User: The target is a GNAT acetyltransferase domain-containing protein from Psychroflexus, and the binder is a 64-residue minibinder.

Target: MKILPISAKECLPLRQEVLRNGKDFSFCKFKGDTLNNACHLGAFKQQNLVGIVSLFETKLTHFKTASQYQLRGMAISPKFQNHGIGKSLLIAAENWLIKKQIELVWCNARTSALDFYKKQHYQSLGEEFQIEGVGPHFKLYKFL

Starting design: MKFTDEQVRKFVKKDKMLKKVYDKFYKNELEFKDVNEEFEELDADDPAVYDLLESIFKLAKKDQ

The predicted pose of the binder on its target:
Amino acid sequence: MKILPISAKECLPLRQEVLRNGKDFSFCKFKGDTLNNACHLGAFKQQNLVGIVSLFETKLTHFKTASQYQLRGMAISPKFQNHGIGKSLLIAAENWLIKKQIELVWCNARTSALDFYKKQHYQSLGEEFQIEGVGPHFKLYKFL
Amino acid sequence: MKFTDEQVRKFVKKDKMLKKVYDKFYKNELEFKDVNEEFEELDADDPAVYDLLESIFKLAKKDQ
């Protein structure tokens, strides 16, 4: 399995399938996708893209003085769930940030993903919050 | 997952952040594509959150 930088365009099929319920690609684009300081990583098995994650220079208001990136769009092909691909993508994303001397990475996550991020030494910021109709979420962060 | 208009009205009444989103859609102060950036707690990467936001948008447009 190889993890490589990819284009925002290359992220769209997995974003579509995993994050956007199959909606047209126009609904799968993220703000900042084509900025020079954005990073998109793809996990490949035998030339097949099986996982993605994106990094954007977006600050949490709580940590005003730290250089920060937001981790977004973590998506793994359903056929390859529970194969450690998410962990590998997260480590690669953090290594990319460390090379850029970024101090903090943060993300929003469902409660169901909490154990995954906690095992990678992320901390929750504040308490669990509810999104009515959807369920509990956390804002998570890690100093690098 | 689809939410009915009745469900969406109930959620918007109960949740202050969703009420803000609805109001901004209704007033044309927020476009659907910009929600993730204006509301950092709303992770539209979660498909269920995305579906809820789309349902709120559609309801606000109907109410105009």
């Amino acid at each position: 399995m190889k993890i490589l930088p990819i284009s925002a365009k290359e992220c769209l099929p997995l974003r579509q399938e995993v994050l956007r319920n199959g909606k047209d690609f126009s609904f799968c684009k993220f703000k900042g996708d084509t900025l020079n300081n954005a990073c998109h990583l793809g996990a490949f098995k035998q030339q097949n893209l099986v996982g993605i994650v994106s990094l954007f220079e977006t600050k949490l208001t709580h940590f005003k003085t730290a250089s920060q990136y937001q981790l977004r769009g973590m998506a793994i092909s359903p056929k390859f769930q529970n194969h450690g691909i998410g962990k590998s993508l997260l480590i690669a994303a953090e290594n990319w940030l460390i090379k850029k001397q970024i101090e903090l990475v943060w993300c929003n996550a469902r409660t169901s993903a909490l154990d995954f991020y906690k095992k990678q030494h992320y901390q929750s910021l504040g308490e669990e919050f509810q999104i009515e109709g959807v369920g509990p979420h956390f804002k998570l962060y890690k100093f690098l | 997952m689809k939410f009915t208009d009745e469900q969406v009205r109930k959620f918007v009444k109960k949740d202050k952040m969703l009420k803000k989103v609805y109001d901004k859609f209704y007033k044309n102060e927020l476009e659907f594509k910009d929600v993730n950036e204006e509301f950092e707690e709303l992770d539209a990467d979660d498909p269920a959150v995305y579906d809820l936001l789309e349902s709120i948008f559609k309801l606000a447009k109907k109410d105009q």

How does the binder sit?

Expert: Every structure and outcome here is a computed prediction, with no assay behind it. The binder lays an acidic loop, E40 to D46, across the target, where D45 pairs with target R72 and D46 with target R110. In the binder's fourth helix, A48, V49 and L52 rest on target V134, while Y50 lies against target R20, K23 and F27. Its first helix meets target E132 and G133, and its third reaches target K31.

User: The first trial is E54→R, in the fourth helix. What happens?

Expert: Predicted binding is essentially unchanged. E54 forms a salt bridge with target K23, whereas arginine pairs with target D24 next door. Having a partner for either charge may explain the tie. The starting design stays.

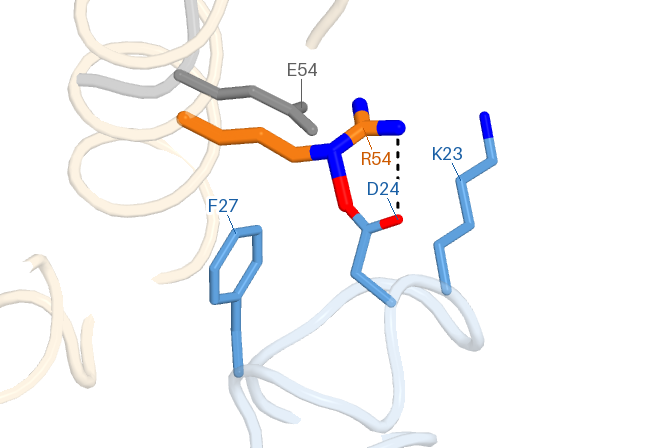
E54→R near target K23, D24 and F27, with the old side chain gray, the new one orange and target residues blue. Dashes in these pictures mark polar contacts in a single prediction; only those that persist from model to model count as bonds in the text.

User: What about F11→W + E37→P + A48→T?

Expert: This ranks far lower and is dropped. Originally, F11 contacts target E132 and G133, E37 target K31, and A48 target V134. The variant has no reliable pose. Proline could disturb the third helix, but no single mutation can be blamed.

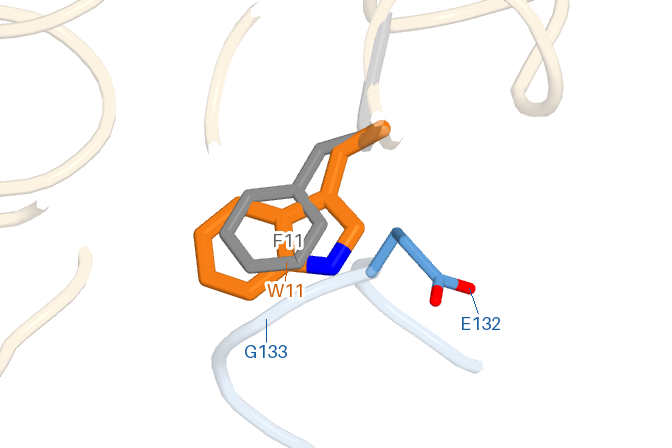
F11→W near target E132 and G133, with the variant overlaid on the earlier design's pose.

User: And Y50→E?

Expert: Predicted binding is reduced, so tyrosine stays. Its ring lies against target R20, K23 and F27, and with glutamate the model cannot place the binder confidently. Despite the positive charges there, this patch seems to favor a broad ring over an acid.

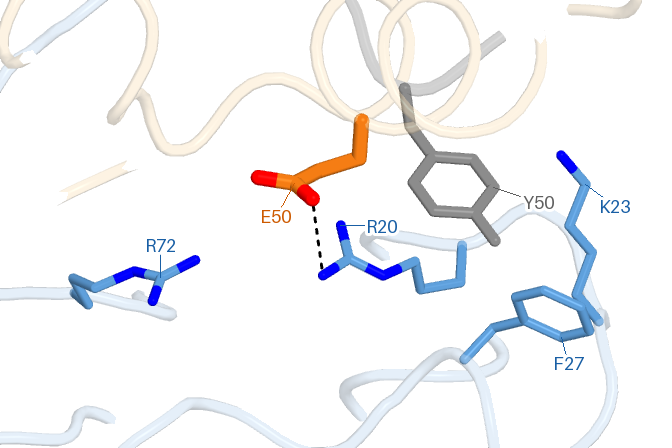
Y50→E among target R20, K23, F27 and R72.

User: How does L18→F + N36→Y + P47→S fare?

Expert: It is less likely to bind, by the model, and is set aside. L18 and N36 only graze target E132 and R72, respectively, while P47 rests on target L19. Serine might give up that nonpolar contact and loosen the start of the fourth helix, but the pose is uncertain and the mutations are not separated.

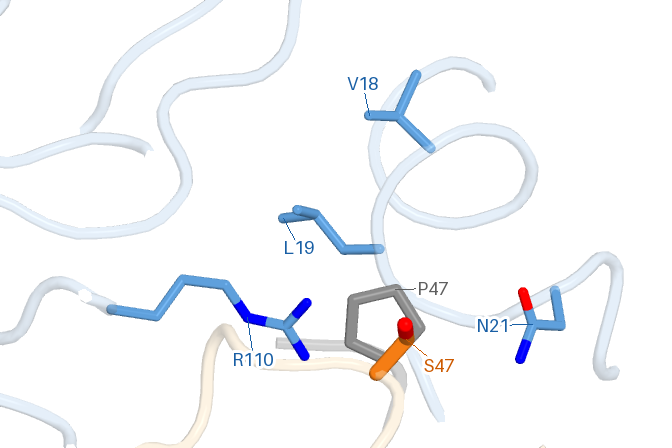
P47→S near target V18, L19, N21 and R110.

User: What does A48→E do?

Expert: It is predicted to boost binding. Alanine touches only target V134. Glutamate keeps that contact and adds a salt bridge to target R110, the likely source of the gain. The binder's loop adjusts too: E40 pairs with target K139, while D46 loses its hydrogen bond to target H137. This becomes the best design so far.

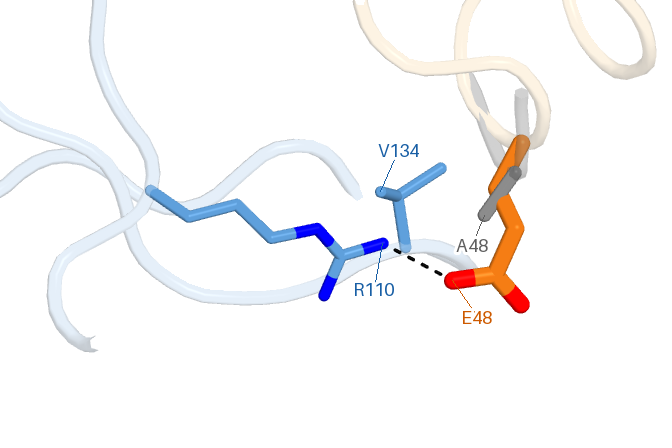
A48→E beside target R110 and V134.

User: From that design, what about E48→H?

Expert: The predicted effect is negative. Histidine still touches target V134, but the salt bridge to target R110 disappears, as do those from binder E40 and E41 to target K139. A mostly neutral ring seems a poor substitute for the acid, so E48 stays.

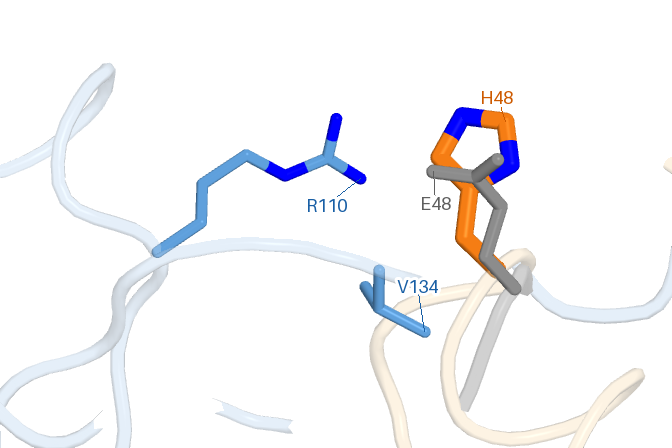
E48→H beside target R110 and V134.

User: And D46→G, in the loop?

Expert: Predicted binding is sharply reduced, and D46 is retained. The aspartate sits against target R110 and pairs with its charge. Glycine has no side chain to do so and may make the loop floppier, which could be why no dependable pose emerges.

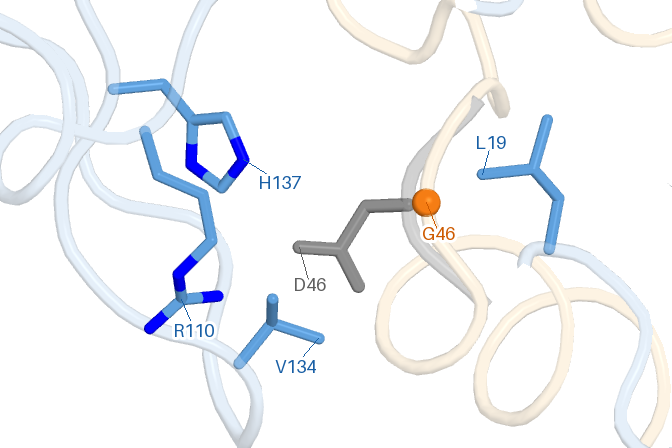
D46→G near target L19, R110, V134 and H137.

User: What comes of E41→Y + E48→W + D51→H?

Expert: The variant ranks far lower and is discarded. In the best design so far, E41 touches target F129 and pairs with target K139, E48 pairs with target R110, and D51 hydrogen-bonds to target N21. With rings replacing these acids, the placement is unreliable. Lost charge and added bulk are both plausible causes.

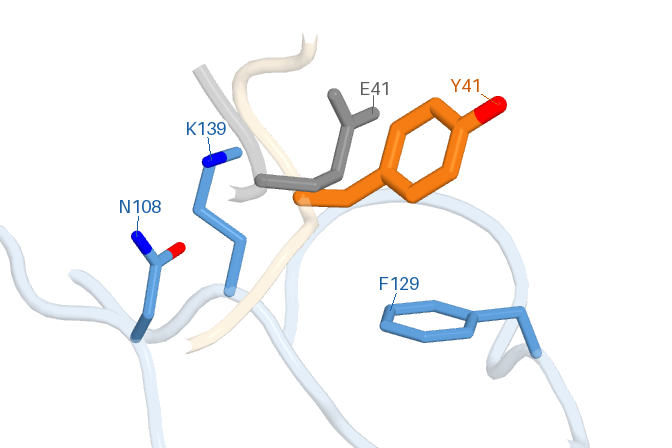
E41→Y near target N108, F129 and K139.

User: How about E37→M + E40→R + E41→N?

Expert: Together they are predicted to diminish binding, so none is kept. M37 touches target K31 without the former salt bridge. R40 lies on target W106, giving up E40's contacts with target L60, T61 and K139. N41 holds K139 by a hydrogen bond instead of a salt bridge. Poorer charge matching with the target's lysines probably contributes, though each mutation's share is unknown.

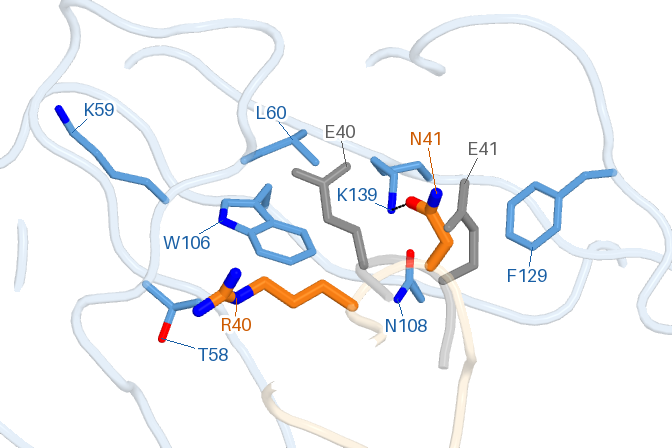
E40→R + E41→N near target T58, K59, L60, W106, N108, F129 and K139.

User: And K14→A + D34→I + E40→K?

Expert: The model makes this far less likely to bind, and it is dropped. Each original residue forms a salt bridge: K14 with target E132, D34 with target K31, and E40 with target K139. The variant has no trustworthy pose. Lysine at 40 could repel K139, but this trial does not isolate that effect.

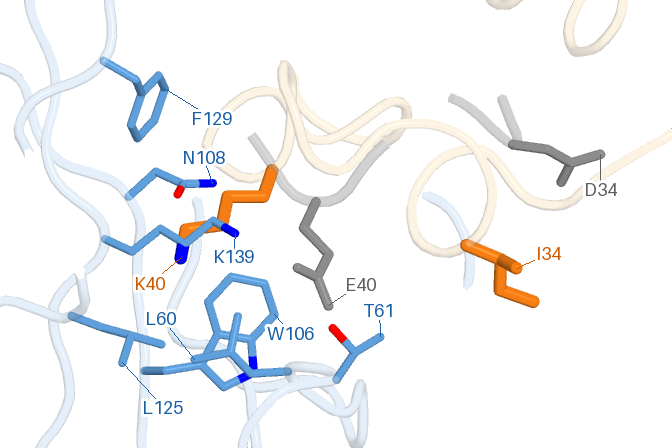
E40→K + D34→I overlaid on the earlier design's pose, with target L60, T61, W106, N108, L125, F129 and K139.

User: What is the outcome for E37→Q + L42→M + A44→T?

Expert: It ranks about level, so the best design so far stands. Q37 touches target K31 without a salt bridge, and M42 loses leucine's steady contact with target I131. T44 keeps the backbone hydrogen bond to target R20 and adds a hydrogen bond to target R72. The gains and losses may cancel, or each may matter little.

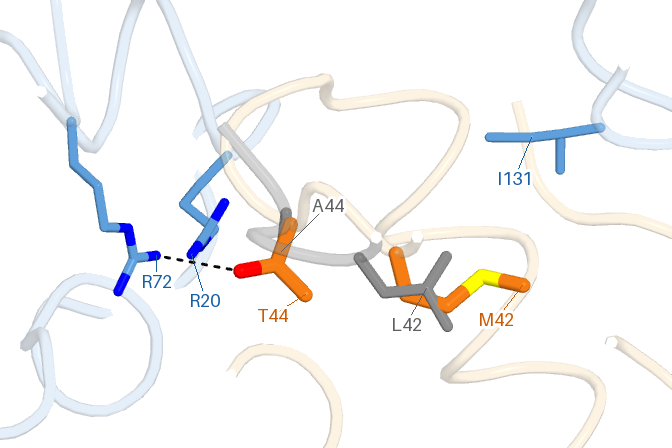
A44→T + L42→M near target R20, R72 and I131.

User: What does D51→H do on its own?

Expert: It ranks lower, and D51 stays. Aspartate hydrogen-bonds to target N21, which histidine merely brushes. Farther away, salt bridges to target K31 and K139 also vanish, so the cost may include a wider shift of the interface.

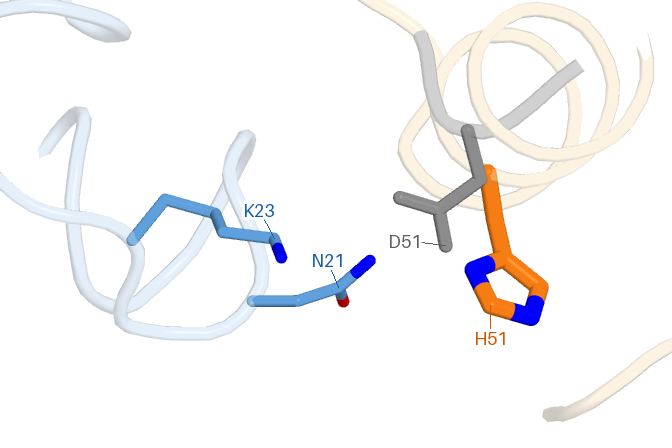
D51→H beside target N21 and K23.

User: And A44→P?

Expert: Predicted binding is about the same, and alanine is retained. Both residues hydrogen-bond to target R20 through the backbone, as threonine does. That may be why this position accepts different small side chains.

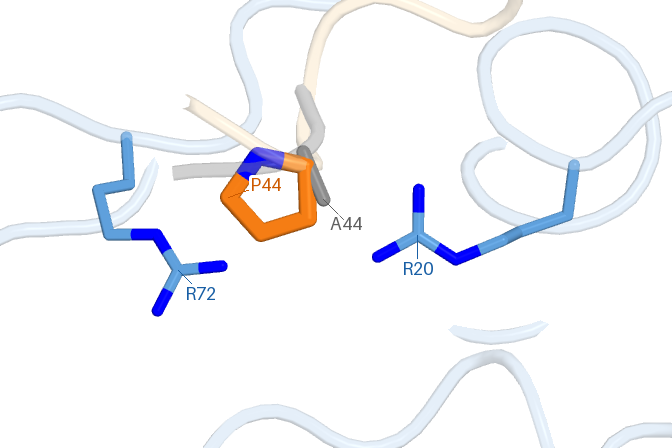
A44→P near target R20 and R72.

User: What about D45→N?

Expert: The predicted effect is strongly negative, so D45 stays. It forms a salt bridge with target R72 and a hydrogen bond to the backbone of target G73. Asparagine is nearly the same size but neutral, and it yields no convincing pose. This suggests that the charged carboxylate itself matters.

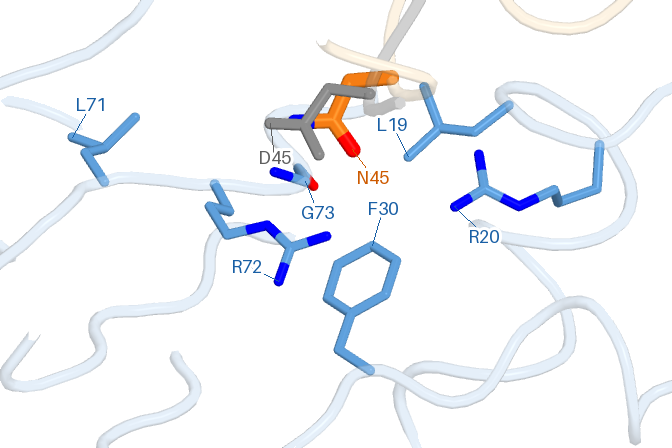
D45→N among target L19, R20, F30, L71, R72 and G73.

User: How does E48→T compare?

Expert: Predicted binding is reduced, and glutamate is kept. Threonine still touches target V134 but offers target R110 only a hydrogen bond, and the binder's salt bridges to target K139 are lost again. Alanine, histidine and threonine all rank below glutamate, which points to the value of a negative charge here.

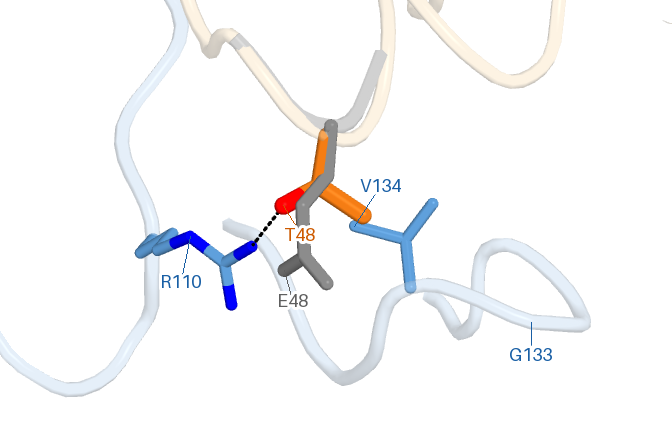
E48→T beside target R110, G133 and V134.

User: And K33→L, in the third helix?

Expert: Predicted binding is improved, making this the best design so far. The contacts explain little: lysine grazes target K31, and leucine grazes target K29 and K31. Removing a positive charge near these lysines may ease repulsion.

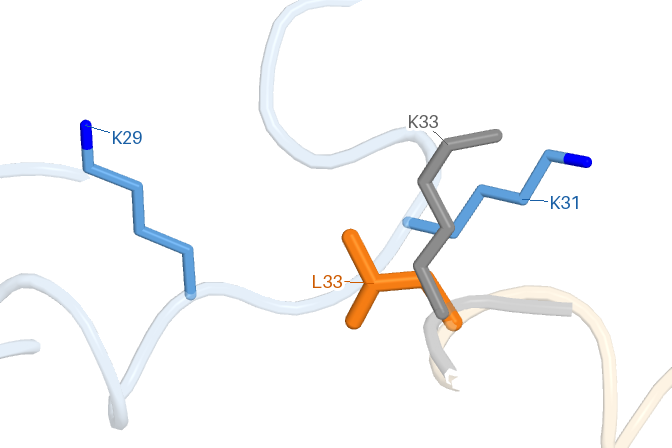
K33→L near target K29 and K31.

User: What happens with M17→I + Y50→F + E54→R?

Expert: The combination ranks higher and is carried forward. M17 only skims target I131, and I17 makes no lasting target contact. F50 keeps tyrosine's contacts with target R20, K23 and F27, so the hydroxyl appears dispensable. R54 lies against target K23, trading a salt bridge for an approach between like charges.

Elsewhere, binder L18, F32 and L33 settle onto target I131, F27 and K29, respectively, while E40 loses its salt bridge to target K139. The added packing may outweigh the losses, but no mutation can take the credit, and E54→R alone makes little difference in the starting design.

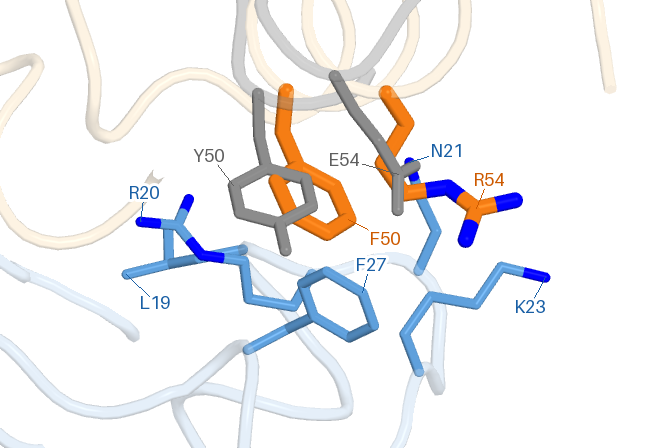
Y50→F + E54→R near target L19, R20, N21, K23 and F27.

User: What about D15→Q?

Expert: It is predicted to diminish binding greatly, so D15 stays. In the best design so far, this loop residue has only glancing contact with target I131 and E132, and the variant's pose is uncertain. Those contacts do not explain so large a drop. Aspartate may help shape the turn between the binder's first two helices.

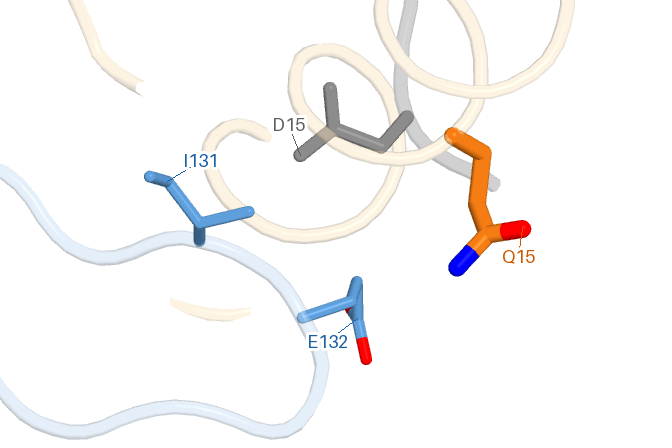
D15→Q near target I131 and E132, with the variant overlaid on the earlier design's pose.

User: Which design is best overall?

Expert: The one carrying M17→I + K33→L + A48→E + Y50→F + E54→R. It ranks far higher than the start, and its interface is predicted with confidence.

Final design: MKFTDEQVRKFVKKDKILKKVYDKFYKNELEFLDVNEEFEELDADDPEVFDLLRSIFKLAKKDQ

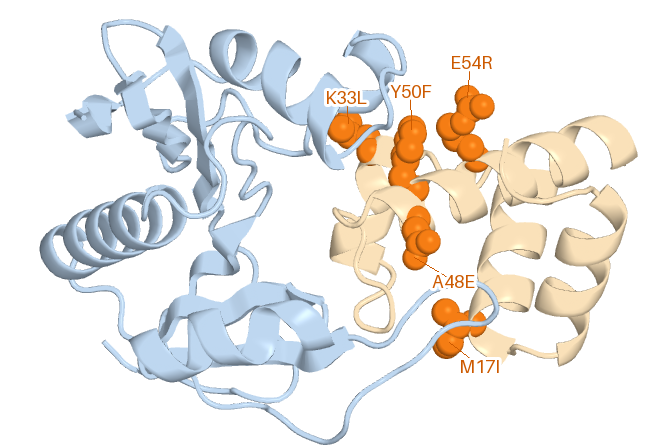
The whole final complex, with the target pale blue, the binder pale orange and the side chains that differ from the start as orange spheres.

User: What does this target want from a binder?

Expert: The predictions favor acids facing its arginines: D45 at target R72, and D46 and E48 at target R110. They also favor D51 for hydrogen bonding to target N21, and D15, possibly for the binder's own shape. Acids at 34, 40 and 41 appear useful too, though that evidence comes only from combined mutations.

Around these charges, the predictions favor an aromatic ring at 50 against target R20, K23 and F27, and leucine over lysine at 33, beside target K29, F30 and K31. In the final model, V49 and L52 cover target V134, P47 rests on target L19, and F11 meets target E132 and G133, although none of these binder positions is tested alone. Position 44 tolerates alanine, threonine or proline, and 54 accepts either charge.

The changes to avoid, by the model, are removing the acid at 45, 46 or 48, putting glutamate at 50 or histidine at 51, and replacing D15 with glutamine. A positive charge at 40 is also suspect.